# Antibody Fv replacements against a flavin reductase like domain-containing protein

The target is a flavin reductase like domain-containing protein from Rhodocyclales.

Target sequence: MLSQTDFIGCSSLYECEVEAIAEHEHVPMSVAVVIGENLLTTQDGVLCLHKMVIEDIEHAIESHDHDKALRFAETYKFVSERHPLKPGSQSRH

Starting Fv, numbered sequentially along each chain: VH: QVQLVQSGAEVKKPGSSVKVSCKASGDLLSVPGISWVRQAPGQGLEWMGGILLILDILNYAPKFQDTVTITADKSTNTVYMEMRSLRSEDTAVYYCASHRLRGRGKGGSDPWGQGTLVTVSS VL: QSALTQPASVSGSPGQSITISCTGTSSDFDDGNTISWYQQHPGKAPKLMIFDDSKRPSGVSNRFSGSKSGNTASLTISGLQVEDEADYYCSSLNIFEFIQVFGGGTKLTVL

In silico complex, binder last:
Amino acid sequence: MLSQTDFIGCSSLYECEVEAIAEHEHVPMSVAVVIGENLLTTQDGVLCLHKMVIEDIEHAIESHDHDKALRFAETYKFVSERHPLKPGSQSRH
Amino acid sequence: QVQLVQSGAEVKKPGSSVKVSCKASGDLLSVPGISWVRQAPGQGLEWMGGILLILDILNYAPKFQDTVTITADKSTNTVYMEMRSLRSEDTAVYYCASHRLRGRGKGGSDPWGQGTLVTVSS
Amino acid sequence: QSALTQPASVSGSPGQSITISCTGTSSDFDDGNTISWYQQHPGKAPKLMIFDDSKRPSGVSNRFSGSKSGNTASLTISGLQVEDEADYYCSSLNIFEFIQVFGGGTKLTVL
């Protein structure tokens, strides 16, 4: 049985990140996991993940769903730490 | 839908500071972002900095980083821009502007506040 | 971060089409950045005409169109009208860092 701290070790994705993908793409969580794993294989894919989470925040704000907006904002802070965008490492190519 | 109302015109002496307010008509956490933009007489638009509270993002243009402070008061839905050590060349109209969130939309500043004229003269 | 480069002025006659260019660095035009265009009449706040490179806000005439290629964005105004006479600014916003830069502005004269 994996501990809560081992939750990260099998995938580069947390449940909150998968939820953001599932919301953005309108797909089940199981499909969103596959999408997320594929996105993380390339620099363009990581950029796409960032865009998806930001768009989820914006949509929640437009829909007046403040709780969802705050939840996805926490997810984006988490995505930014785990899968950072560095101008020198990702945007130059 | 969101409206931005700025504080009134100010006349300041060189070396003093000014604090311009920008009040949003809705909950400030629901406003996607607020930028501060100035325009000196006969000159173009110049971005000073911006704040996005929901993501804890606050950035300044390098030119303003040492003299400008942007803050927010969630209880009054108001964003402030304070500029210190004013010089005569800081005479300008100062705008706050909200960013658009429509559709897949990114970027674009809409709406704008009405502008605040700050005149710096001895 | 240098201002985006725009021509200082352009002119056209009523009914013609004109194009205003906006050029920046590769970092101003990265996938993380979006281009917007603003119209400003004298004494008024700027008005958003184009966002997300090519999209129009509701209430903006379809005579206004935006495009982007490489490190250059373009605003095209077709069927030019006298009221289109104004200053026009492009802007690039990094949507992740919330950092913005404006172009120097272009004065459009309708002759």

Every structure, gain, loss and tie described here is computed rather than measured.

## The CDR loops along the target's helices

The mutant bearing VH S30N/L55V and VL F96S is predicted to stick to the target worse than the starting design, which remains the incumbent. Originally, VH S30 hydrogen-bonds to target H66, VH L55 rests on target A73 and Y76, and VL F96 nestles among target L47, H50, K51, I54 and L85. The mutant cannot be placed reliably. Shrinking two hydrophobic side chains plausibly costs packing, but no replacement can be blamed alone.

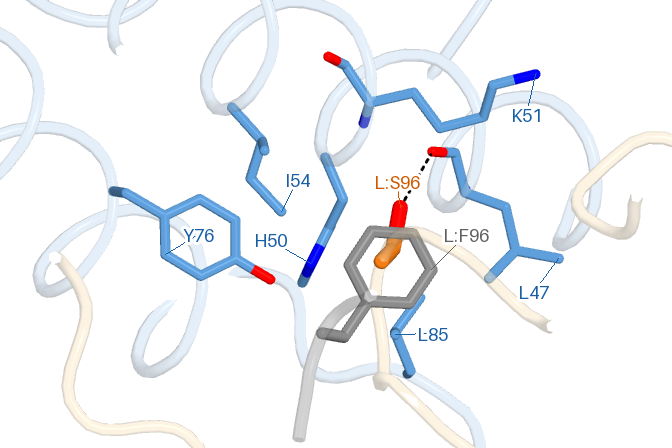
VL F96S near target L47, H50 and L85, with the old side chain gray, the new one orange and target residues blue. In every panel, a dashed line is a polar contact in that particular model; the text goes by what most predictions agree on, which may be fewer bonds.

Summary for VH G103R: a neutral change in predicted binding. This CDR-H3 glycine only grazes target E62, whereas arginine lies against target H59 and makes a backbone hydrogen bond to E62. The added contacts bring no evident advantage, and the incumbent stays.

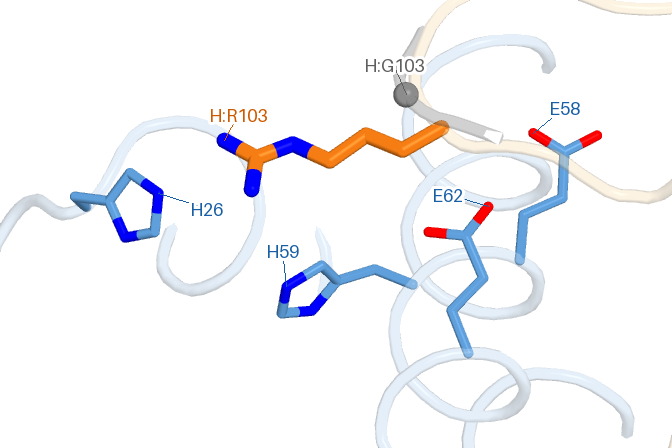
VH G103R beside target H59 and E62.

In the model, VL D30S/F96Y renders the binder less sticky and is dropped. VL D30 only brushes target S91, while VL F96 fills a largely hydrophobic patch. Tyrosine's hydroxyl may be hard to accommodate there, though without a dependable pose this is conjecture.

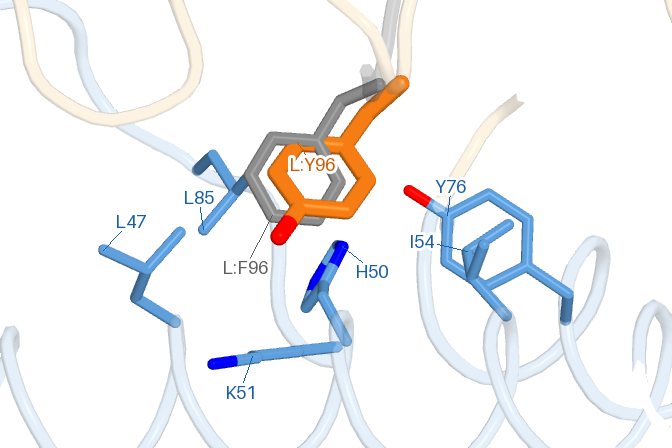
VL F96Y among target L47, H50, K51, I54 and L85.

With VH L55F/R102K applied, binding is expected to fall, so neither is kept. In the incumbent, VH L55 of CDR-H2 meets target A73 and Y76, and VH R102 scarcely reaches target E62. A rigid ring may fit the leucine's site poorly, but the mutant's contacts are uncertain.

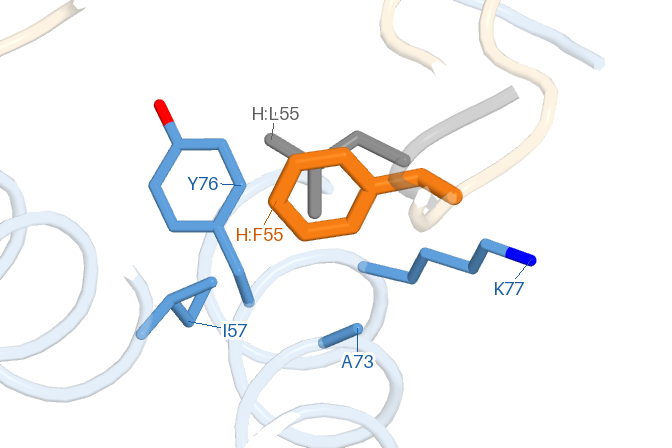
VH L55F near target A73 and Y76.

The mutant bearing VH D56Y/G105R and VL F96Y is predicted to hold the target less well than the incumbent and is discarded. It removes the VH D56 carboxylate that pairs with target K77, adds bulk where VH G105 skims target E58, and again puts a hydroxyl on the CDR-L3 ring. No trustworthy pose shows which matters.

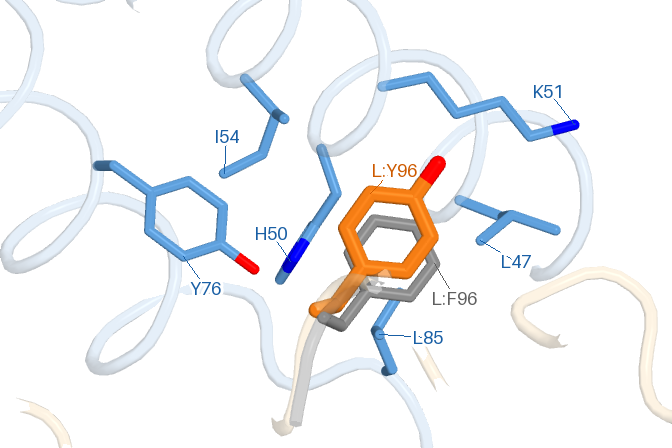
VL F96Y with target H50, I54, Y76 and L85.

Summary for VH R104P: a predicted setback, not retained. The arginine has only marginal contact with target E55, which hardly explains the loss, and the mutant's placement is unresolved. Proline may restrict CDR-H3 unfavorably at this position.

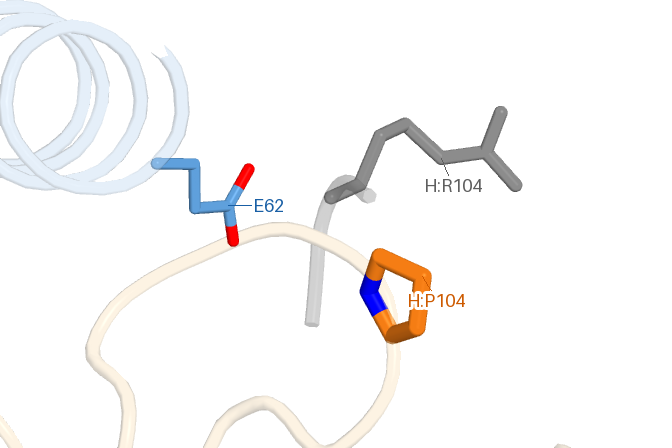
VH R104P laid onto the earlier design's pose, near target E62.

As modelled, VH D56G with VL F96Y makes the binder less sticky, and the incumbent stands. Glycine cannot form the salt bridge to target K77, and no reliable new pose emerges. All three mutants containing VL F96Y fare worse, which casts suspicion on tyrosine without isolating it.

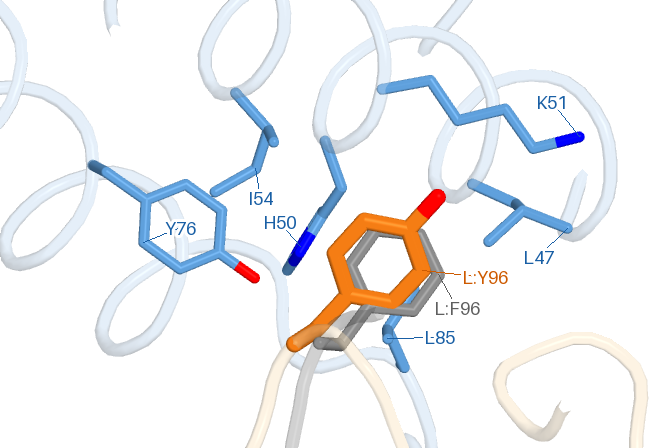
VL F96Y beside target L47, K51 and I54.

With VH I54N/L101M and VL D31L applied, computed binding is reduced, and the mutant is set aside. In the incumbent, VH I54 sits among target I57, I61, A69 and L70, VH L101 touches target E58 and I61, and VL D31 lies on target L47 near the like-charged D44. The new contacts are uncertain, but putting polar asparagine in a hydrophobic patch may outweigh any relief of charge repulsion.

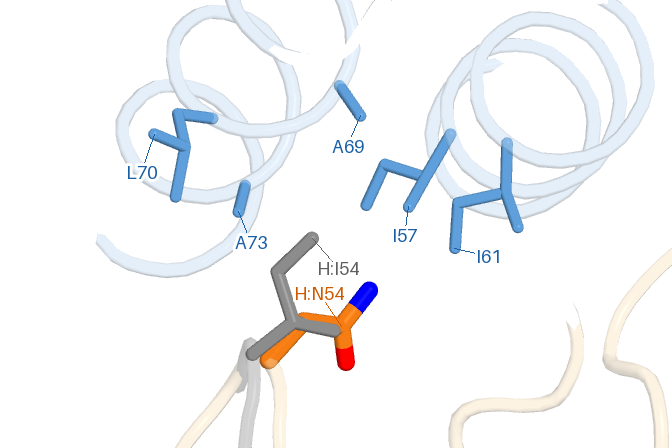
VH I54N laid onto the earlier design's pose, among target I57, I61, A69 and L70.

## CDR-H1, CDR-H3 and the VL loops

The mutant bearing VH S30D and VL G32R is predicted to stick better and becomes the incumbent. VH D30 keeps the serine's hydrogen bond to target H66 and adds one to H64. VL R32 reaches target L85, where glycine had no stable contact. The pose also shifts, bringing VH D27 against target H66 and VH R100 against target E58. Either replacement could drive the gain.

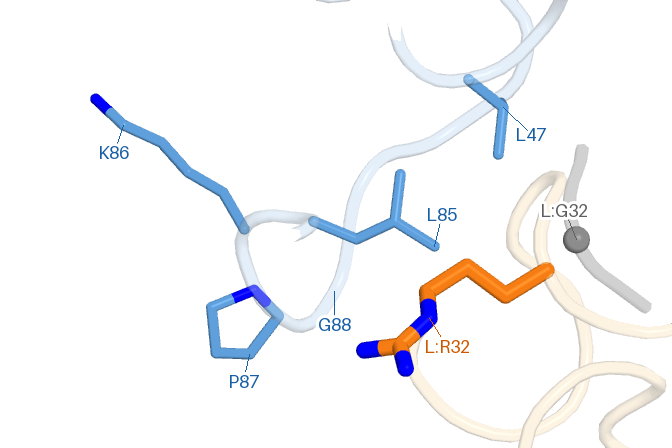
VL G32R near target L47, L85, K86, P87 and G88.

Summary for VH L29K/L101V with VL F96N: a large predicted setback, not carried forward. In the incumbent, VH L29 leans on target H66, VH L101 meets target I54 and makes a backbone hydrogen bond to E58, and VL F96 occupies its usual patch. The mutant has no credible pose. Turning two hydrophobic contact residues polar is a likely cause.

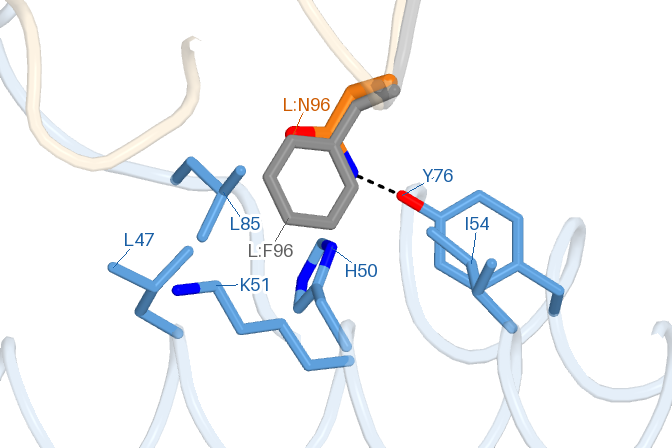
VL F96N among target L47, H50, I54 and L85.

In the model, VH R102P renders the binder stickier, giving a new incumbent. Arginine touches target E55 and makes a backbone hydrogen bond to E58, but sits near the positive target K51. Proline trades these for contact with target I54. Removing the repulsion, and perhaps stiffening the loop, appears to be worth the lost bond.

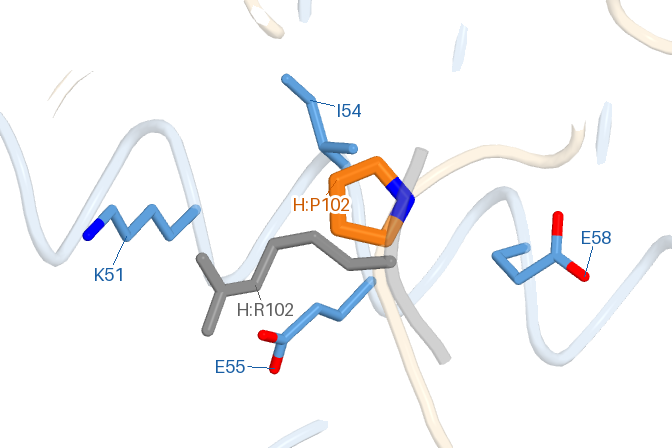
VH R102P beside target K51, I54, E55 and E58.

With VL D30E applied, binding is expected to be maintained, and the incumbent is unchanged. The aspartate has no lasting contact in this pose, and glutamate only brushes target G88 and S89. A longer reach with the same charge seems to offer little.

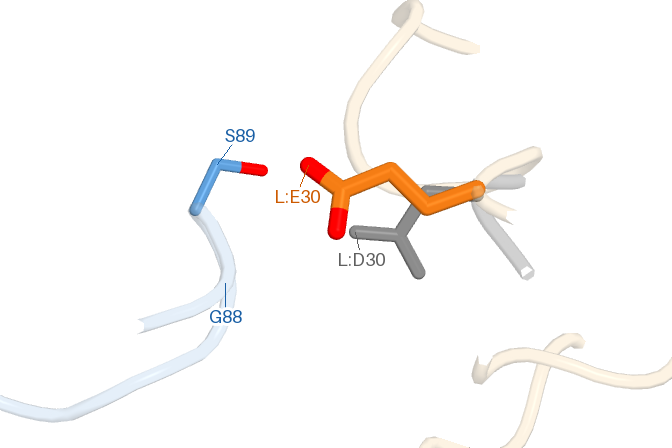
VL D30E near target G88 and S89.

The mutant bearing VH G103S/G108Q and VL D30S is predicted to stick better and takes over as incumbent. VH S103 hydrogen-bonds to target E62, whereas glycine merely skimmed target E55 and E58. At positions previously without steady contacts, VH Q108 grazes target E62 and VL S30 settles against target G88.

Nearby, VH R104 gains contact with target H24, and VL D31 exchanges a backbone hydrogen bond to target K51 for bonds to the backbone of target S89. A small, neutral serine may let CDR-L1 approach this target loop, although the three replacements are not separated.

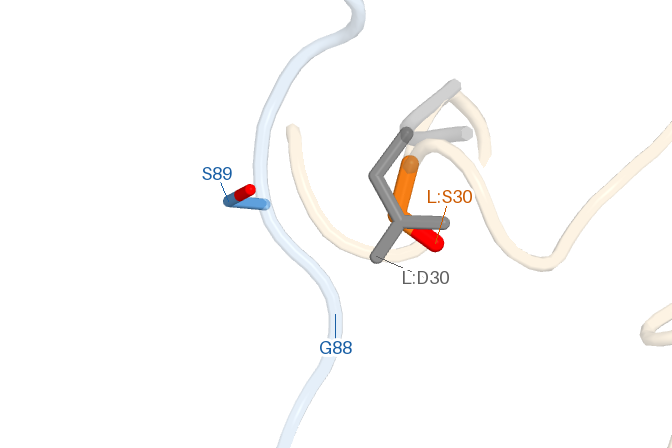
VL D30S beside target G88 and S89.

## CDR-H2 with CDR-L1 and CDR-H3

Summary for VH L55T with VL R32L: a large predicted setback, so the incumbent stays. Threonine gives up the leucine's packing against target A73 and Y76, only grazing I57 and A73. VL L32 retains target L85 but loses the arginine's contacts with L47 and G88 and its hydrogen bond to the K86 backbone. Although VL D31 gains target S91, VH L29 loses target L70, VH I54 loses target A73, and the salt bridge from VH D56 to target K77 breaks, suggesting widespread loosening.

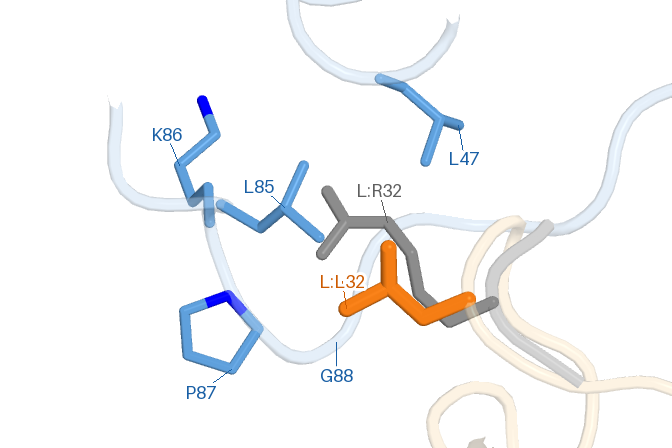
VL R32L near target L47, L85, K86 and G88.

As modelled, VH I54V/R100W leaves the binder about as sticky as before and is not adopted. Valine keeps only target I57 from the isoleucine's broad patch. Tryptophan swaps a salt bridge to target E58 for packing against target I54 and I57. VH L101 and P102 lose contacts, while hydrogen bonds form from VH D30 to target H64, VL D31 to target K51, and VL R32 to the target P87 backbone. Gains and losses may roughly cancel.

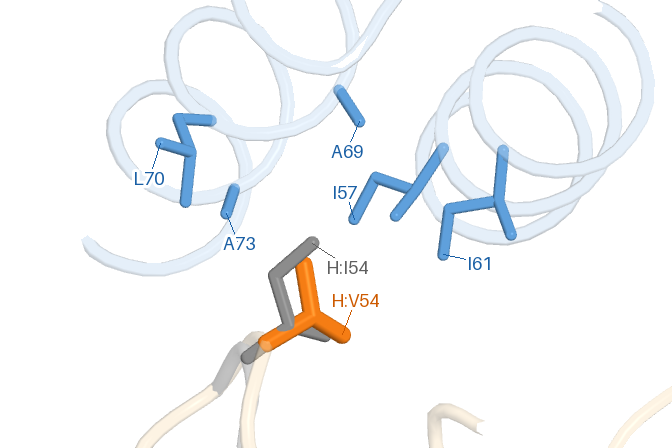
VH I54V among target I57, I61, A69, L70 and A73.

## The whole interface

The best design carries VH S30D/R102P/G103S/G108Q and VL D30S/G32R, and is predicted to bind far better than the start.

Its sequence: VH: QVQLVQSGAEVKKPGSSVKVSCKASGDLLDVPGISWVRQAPGQGLEWMGGILLILDILNYAPKFQDTVTITADKSTNTVYMEMRSLRSEDTAVYYCASHRLPSRGKGQSDPWGQGTLVTVSS VL: QSALTQPASVSGSPGQSITISCTGTSSDFSDRNTISWYQQHPGKAPKLMIFDDSKRPSGVSNRFSGSKSGNTASLTISGLQVEDEADYYCSSLNIFEFIQVFGGGTKLTVL

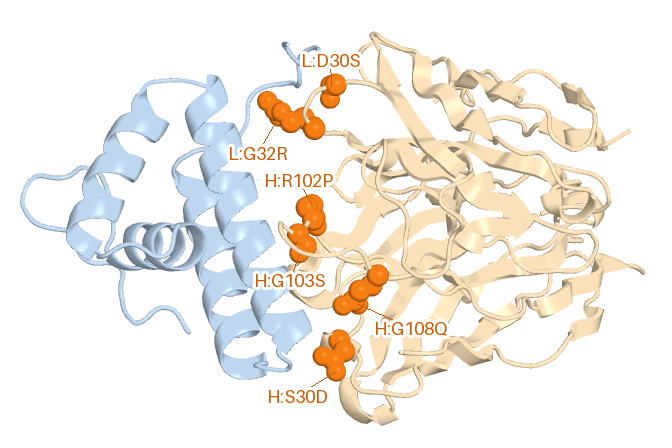
The final complex, with the target pale blue, the binder pale orange and side chains that differ from the start as orange spheres.

The predictions favor hydrophobic side chains against the target's helices: VL F96 at target L47, H50 and I54, VH I54 at target I57, I61 and L70, VH L55 at target A73 and Y76, and VH L101 and P102 at target I54.

Around these, they favor complementary polar groups: VH D30 for target H66, VH D56 for target K77, and VH R100, S103 and R104 for target E58, E62 and E25, respectively. The target loop from L85 to S89 appears to suit a small VL S30 and a long, hydrogen-bonding VL R32.

They disfavor proline at VH 104 and, relative to proline, arginine at VH 102 beside target K51. Replacing VL F96 or VH L55, or making VH I54 polar, also looks best avoided, though that evidence comes entirely from combined replacements.